Client: The target is a hydrophobin from Puccinia coronata f. sp. avenae, with this sequence: MQSSSFIALVALLLIQSQVAYSTFLCNDQSKIKSTVGYCMRKINTSDYIYKELRVWKKLGVEMIVMEANKAAPDLSGYTCPDTFLIVNRPVERRVCCQLPKSRATDGILMGYTETQIFQNCYARGT

The starting design is a 66-residue minibinder: SPHLSLEELMQILLSLLQIIEILLIAVVRGSDEGEDEDEVEEIEERLIEMYNEAQSAYDEVQAEQQ

Backbone model:
């Protein structure tokens, strides 16, 4: 029952080190209002099997966006882990933005045009 | 300040665009529950029209900020 503790520990350390590599800050002083981290990817034609995402096509949405996880409770940074999926596809961009949050507590997915992202966000990595 | 800056107006318009999108998704989900297809389509078309008007207003304010 205790024979695999070392392998479990190594797996946890590998998972934690991946999270650390994904961490980013939203502290660029030239863009002081873009303080919230987001994970995003381009919408794909396979996403349109979901009728809700077909609405986004009619609205011209190009990017699927989620608020990034906070790295710690004291909010010093954000994470978009490599294992994190947006509608079954990996995150493609990490950005800091000034965007309104969804009013719904279940507003996990948001859709924006690339122009909206360009004007309200700055990149922190891929 | 009691006056809206262009930036504050843009944020309000972004919030409005999000609200309309939420309503559109709710309408699309509700159509699976046997609602009148013509009534749902009319509501959807009106919401898309409102979205496009709000987007146009956003673009105009953004051009003034530039």
């Amino acid at each position: 029952m205790q024979s695999s503790s070392f392998i479990a520990l190594v797996a946890l350390l590998l998972i934690q080190s991946q999270v650390a590599y994904s961490t980013f800050l939203c502290n660029d002083q030239s863009k002081i209002k873009s303080t919230v981290g987001y994970c995003m990817r381009k919408i794909n034609t396979s996403d349109y099997i979901y009728k809700e995402l077909r609405v986004w096509k009619k609205l011209g949405v190009e990017m699927i966006v989620m608020e990034a996880n906070k790295a710690a409770p004291d909010l010093s940074g954000y994470t978009c882990p490599d294992t994190f999926l947006i509608v079954n596809r990996p995150v493609e961009r990490r950005v800091c933005c000034q965007l309104p949050k969804s009013r719904a507590t279940d507003g996990i997915l948001m859709g924006y045009t690339e122009t909206q992202i360009f004007q309200n966000c700055y990149a922190r990595g891929t | 300040s009691p006056h809206l800056s262009l930036e504050e107006l843009m944020q309000i318009l972004l919030s409005l665009l999000q609200i309309i999108e939420i309503l559109l998704i709710a309408v699309v989900r509700g159509s699976d529950e046997g609602e009148d297809e013509d009534e749902v389509e009319e509501i959807e078309e009106r919401l898309i029209e409102m979205y496009n008007e709000a987007q146009s207003a956003y673009d105009e304010v953004q051009a003034e900020q530039q």

What is the site like?

Consultant: It includes a helical stretch of the target, where charged K51 and E52 adjoin hydrophobic V55, W56 and L59. A strand contributes M110, G111 and Y112, a second helical stretch offers polar Q116, Q119 and N120, and loops add residues such as K33, Q98 and P100. Nothing here is measured in a lab: the structures and the effect of each edit are all computed.

Client: What does Q55K, in the binder's second helix, do?

Consultant: Predicted affinity stays about the same, so the starting design remains the best design so far. Lysine adds a positive charge, but the model cannot place the binder reliably with either residue.

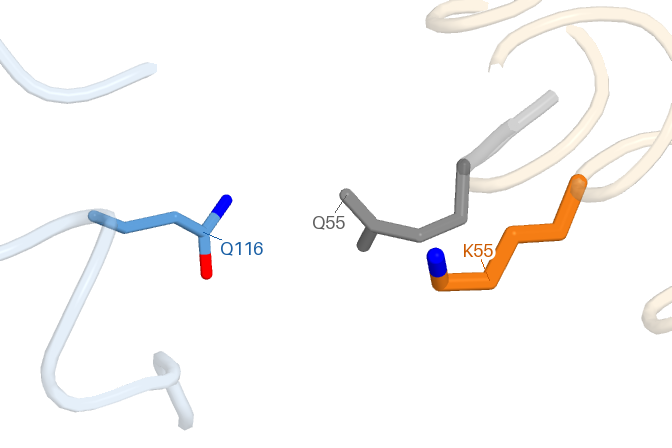
Binder edit Q55K is shown with target Q116, with the old side chain in gray, the new one in orange and the target in blue. The close-ups each come from a single predicted structure, whose polar contacts are dashed; the text goes by what most predictions agree on, which may be fewer bonds.

Client: And E21W with L24I, in the first helix?

Consultant: This design is less likely to bind, by the model. An acid becomes a bulky aromatic and a leucine becomes its beta-branched isomer, but there are no dependable contacts to explain the drop.

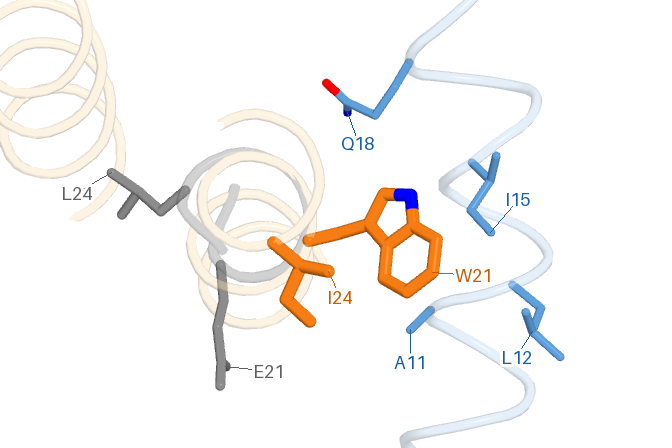
E21W and L24I appear with target A11, L12, I15 and Q18, with the old binder laid onto the new pose.

Client: How about I48E, in the second helix?

Consultant: Predicted affinity decreases. A charge replaces a hydrophobic side chain, though with the binder's placement uncertain, I cannot tie that to any target residue.

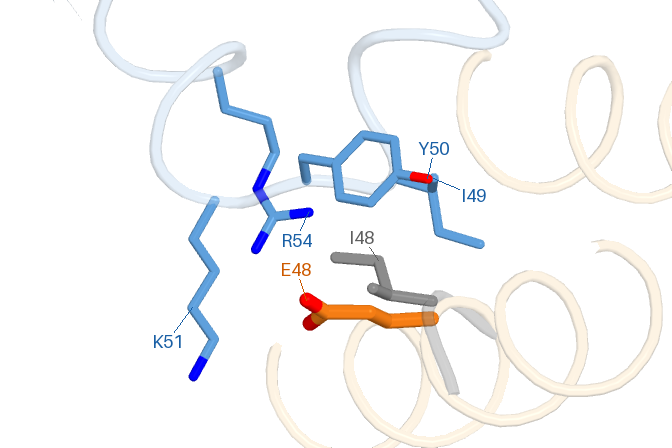
I48E appears with target I49, Y50, K51 and R54, with the old binder laid onto the new pose.

Client: What about E21L?

Consultant: It lowers predicted affinity. Like tryptophan, leucine removes the negative charge here, and the binder still has no settled position on the target.

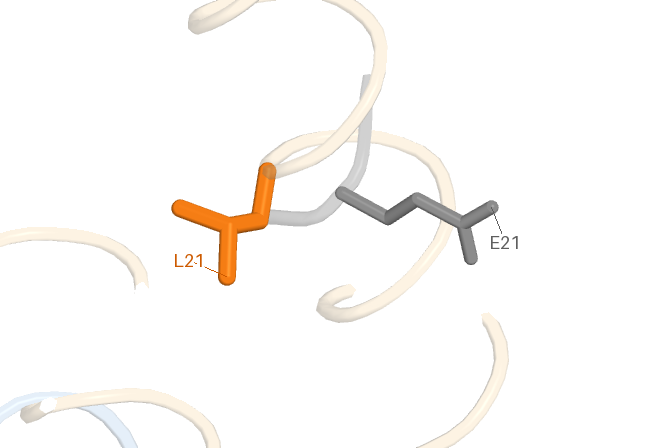
E21L is shown with the old binder laid onto the new pose.

Client: Suppose E21L comes with E49R, in the second helix?

Consultant: Binding is again less likely than for the starting design, by the model. The pair makes this acidic binder less negative, but yields no trustworthy interface to interpret.

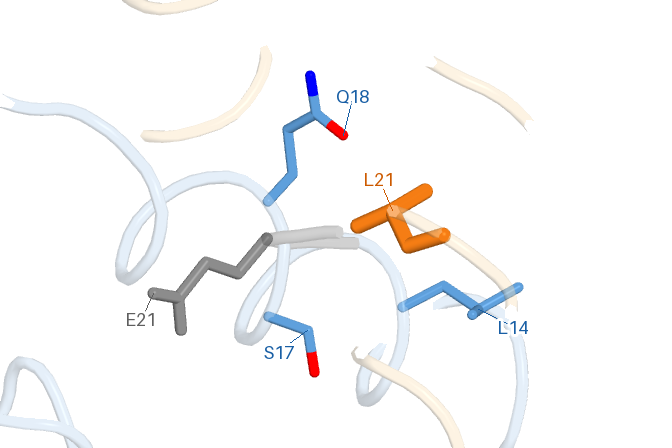
E21L appears with target L14, S17 and Q18, with the old binder laid onto the new pose.

Client: What happens with Y51L, in the second helix?

Consultant: Predicted affinity falls. Leucine gives up tyrosine's ring and hydroxyl, but neither design docks convincingly, so the cause is unclear.

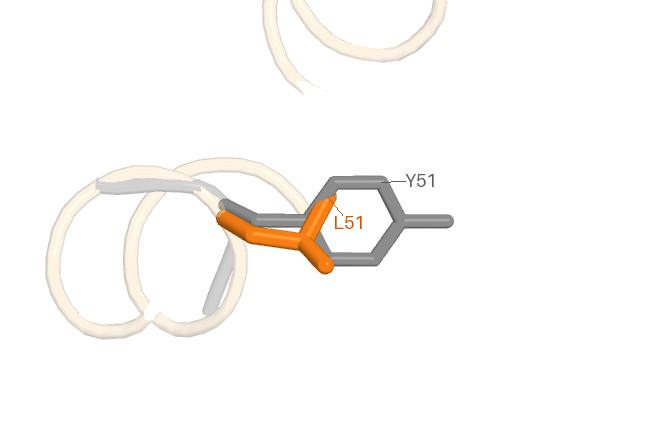
Y51L is shown with the old binder laid onto the new pose.

Client: And D32F, in the first helix?

Consultant: The model rates it less likely to bind. Swapping a small acid for an aromatic ring leaves the binding mode unresolved. None of the edits up to here is kept.

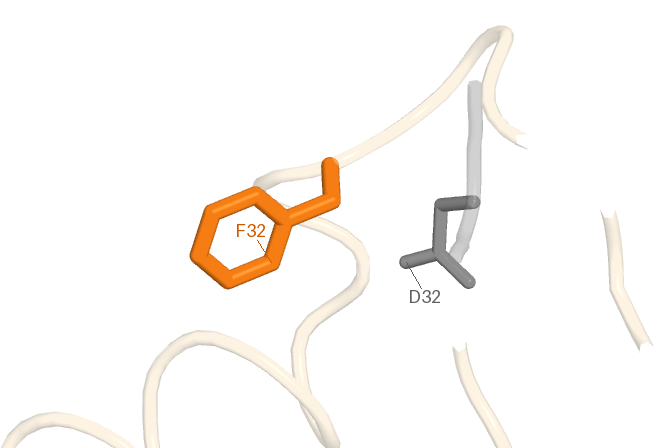
D32F is shown with the old binder laid onto the new pose.

Client: What does L17Q, in the first helix, do?

Consultant: Predicted affinity increases greatly, making this the best design so far. The binder now takes a well-defined position, with its Q17 hydrogen bonding to target Q116. An amide can donate and accept hydrogen bonds, whereas leucine's side chain can do neither, so glutamine plausibly suits this polar patch and helps fix the helix in place. L17Q is carried forward.

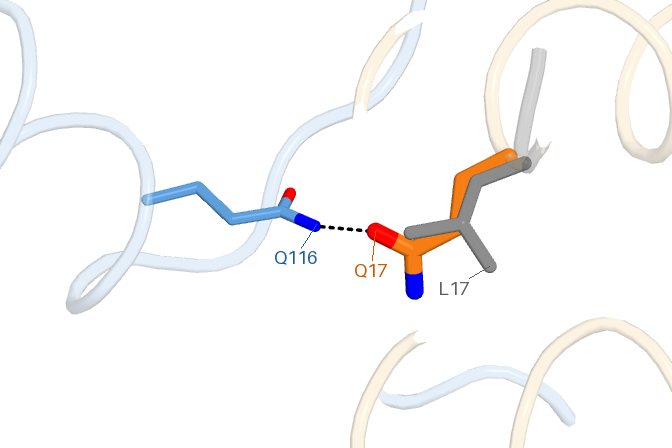
L17Q is shown with target Q116.

Client: On that background, what about E21L with V28I, both in the first helix?

Consultant: There is a large increase in predicted affinity, and both edits join the best design so far. Binder E21 lies against target W56, M110 and G111, hydrogen bonding to W56 and the G111 backbone. L21 instead nestles against target W56, V61 and G111, with a backbone hydrogen bond to W56. Binder V28 touches target K51 and V55; I28 keeps both and reaches E52, though a backbone hydrogen bond to K51 goes.

Elsewhere, binder Q18 takes over hydrogen bonding to the target's G111 backbone, binder I25 meets W56, and binder I22 shifts from M110 to I108. Binder E7 and L24 lose their packing against target K33 and L59, respectively.

A better nonpolar fit around the target's helix is a reasonable inference, but neither edit can take the credit alone. E21L lowers predicted affinity in the starting design, so its effect may depend on Q17 or I28 being present.

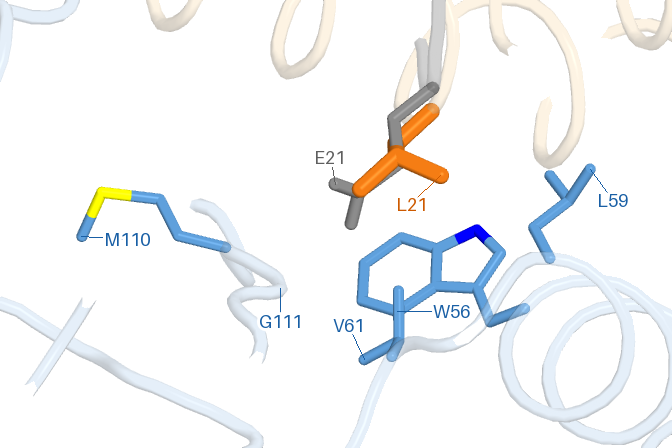
E21L is shown with target W56, L59, V61, M110 and G111.

Client: How does S15A, in the first helix, fare?

Consultant: It is far less likely to bind, by the model. Binder S15 rests against target P100, and with alanine the whole binder loses its defined placement. Only a hydroxyl is removed, and it has no modelled hydrogen bond to the target, so the contacts do not explain so large an effect.

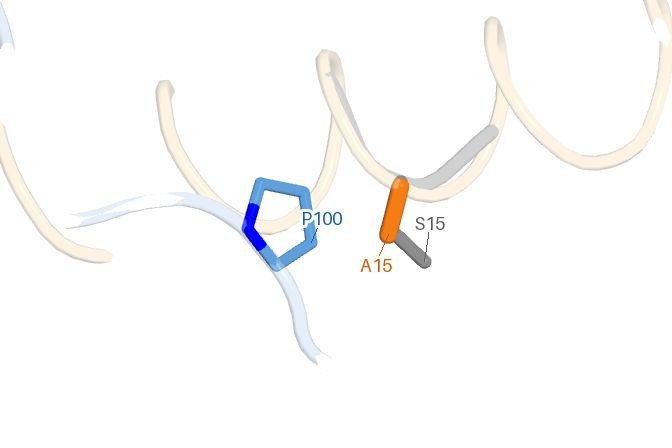
S15A appears with target P100, with the variant laid onto the earlier design's pose.

Client: What about I48E with Q62L, in the second helix?

Consultant: Predicted affinity decreases sharply. Binder I48 sits against target V55 and L59, while binder Q62 touches and hydrogen bonds to target Q119. The edited binder cannot be placed reliably. A charge beside hydrophobic residues could be responsible, as could the lost amide; this design does not separate them.

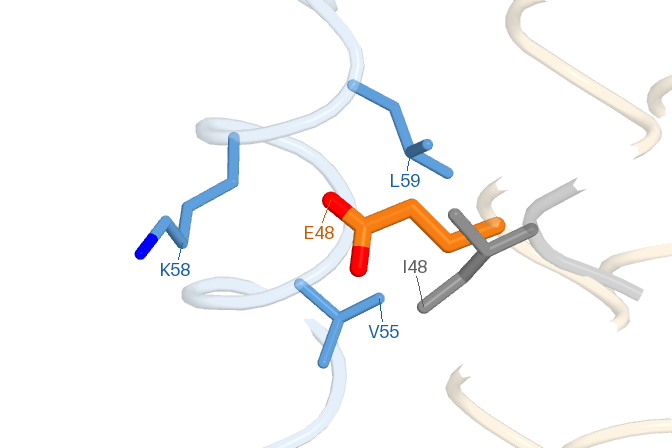
I48E appears with target V55, K58 and L59, with the variant laid onto the earlier design's pose.

Client: And L14R with Y51H, one in each helix?

Consultant: The model makes binding much less likely. Binder L14 fits against target P100, Y112 and Q116, and binder Y51 leans on target L59; after the edits, no clear interface remains. Charged arginine and the smaller, more polar histidine may both match these surfaces poorly, but their shares are unknown.

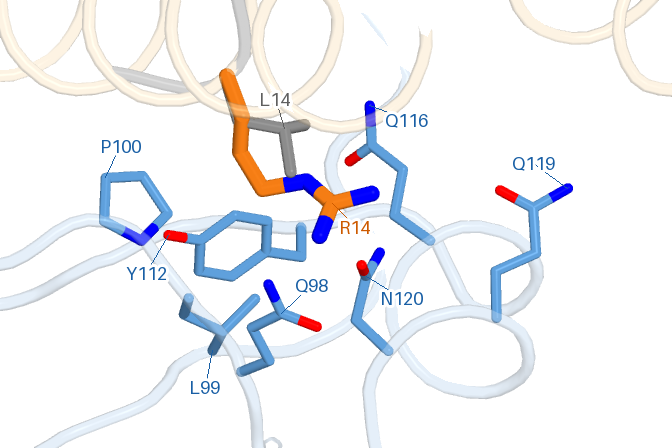
L14R appears with target Q98, L99, P100, Y112, Q116, Q119 and N120, with the variant laid onto the earlier design's pose.

Client: What do I25L and I28T, in the first helix, do together?

Consultant: Predicted affinity decreases, though the binder stays docked. Binder L25 touches target E52 and W56, just as I25 does. Binder T28 keeps target K51 and E52 but loses V55, and binder I22 parts from target I108. Threonine may be too small and polar to cover V55, although I25L could contribute too.

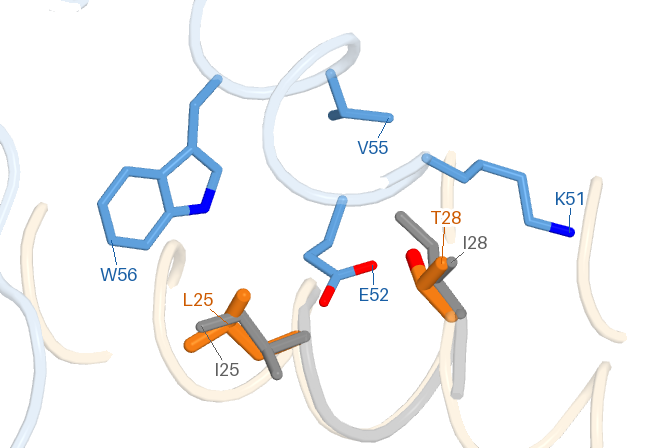
I28T and I25L are shown with target K51, E52, V55 and W56.

Client: What does Q55K do in the best design so far?

Consultant: This time predicted affinity drops steeply. Binder Q55 hydrogen bonds to target Q116, and with lysine the binding mode becomes uncertain. Lysine's side chain cannot accept a hydrogen bond and brings a charge, which may upset that pairing. The same edit is probably neutral in the starting design because there is no settled interface to lose.

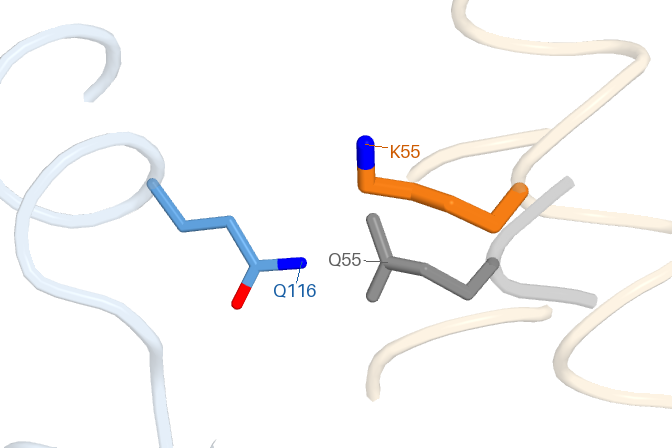
Q55K appears with target Q116, with the variant laid onto the earlier design's pose.

Client: And I48E by itself, on this background?

Consultant: That design is far less likely to bind, by the model. The contacts of binder I48 with target V55 and L59 give way to an unresolved placement, plausibly because burying a carboxylate against nonpolar side chains is costly. So I48E suffices for a large loss, and the effect of Q62L alone remains unknown.

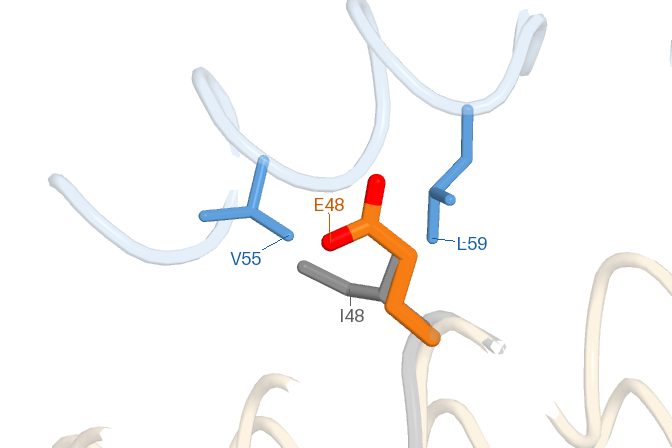
I48E appears with target V55 and L59, with the variant laid onto the earlier design's pose.

Client: How about Q17Y with I48F, one in each helix?

Consultant: They bring a large decrease in predicted affinity. Binder Q17 hydrogen bonds to target Q116 and binder I48 covers target V55 and L59, but with the two aromatics the model finds no dependable arrangement. Tyrosine may not reproduce the amide's geometry, and phenylalanine, though hydrophobic, may be too bulky. Either could account for the loss.

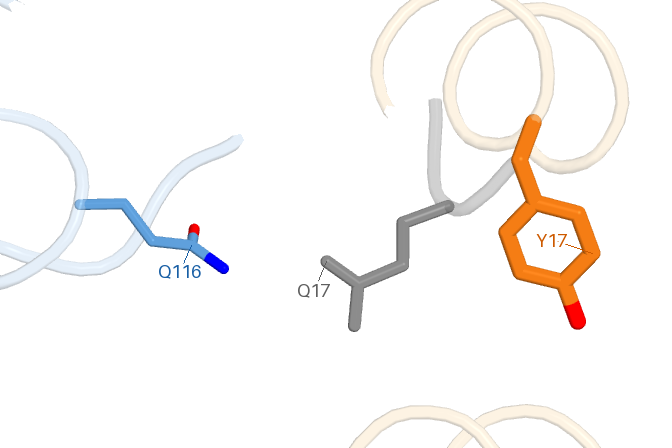
Q17Y appears with target Q116, with the variant laid onto the earlier design's pose.

Client: Which design is best overall?

Consultant: The one carrying L17Q, E21L and V28I, whose predicted affinity is far above that of the start and whose interface is modelled with confidence: SPHLSLEELMQILLSLQQIILILLIAVIRGSDEGEDEDEVEEIEERLIEMYNEAQSAYDEVQAEQQ

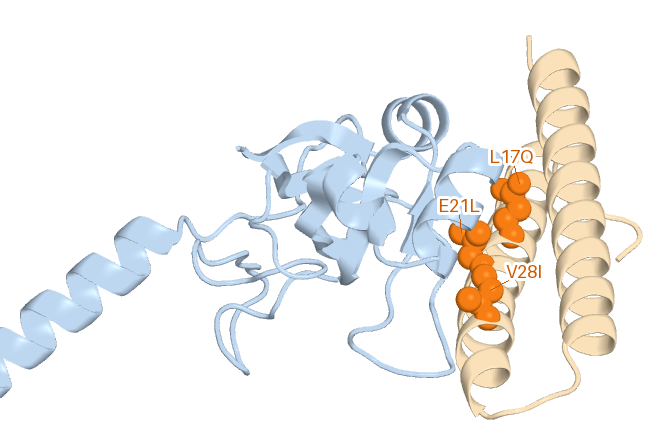
The whole final complex is shown with the target in pale blue, the binder in pale orange and the side chains changed by L17Q, E21L and V28I as orange spheres.

Client: So what does this target want from a binder?

Consultant: The predictions favor two helices that match nonpolar and polar patches separately. Around target V55, W56 and L59, they favor aliphatic side chains at binder L21, L24, I25, I28 and I48, plus the ring of Y51. Binder L14 supplies another nonpolar contact at target P100 and Y112.

On the polar side, they favor neutral amides, above all binder Q17 and Q55 facing target Q116. Binder Q11 hydrogen bonds to target Q98 and N120, binder Q18 to the G111 backbone, and binder Y58 and Q62 to target Q119. Salt bridges join binder E7 to target K33 and binder R29 to target E52, though no edit tests them.

Single edits give the firmest support for binder S15, Q17, I48 and Q55, arguing against alanine at 15, leucine at 17, an acid at 48 and lysine at 55. Paired edits suggest, less certainly, avoiding a charge at 14, a small polar residue at 28 and aromatics at 17 and 48.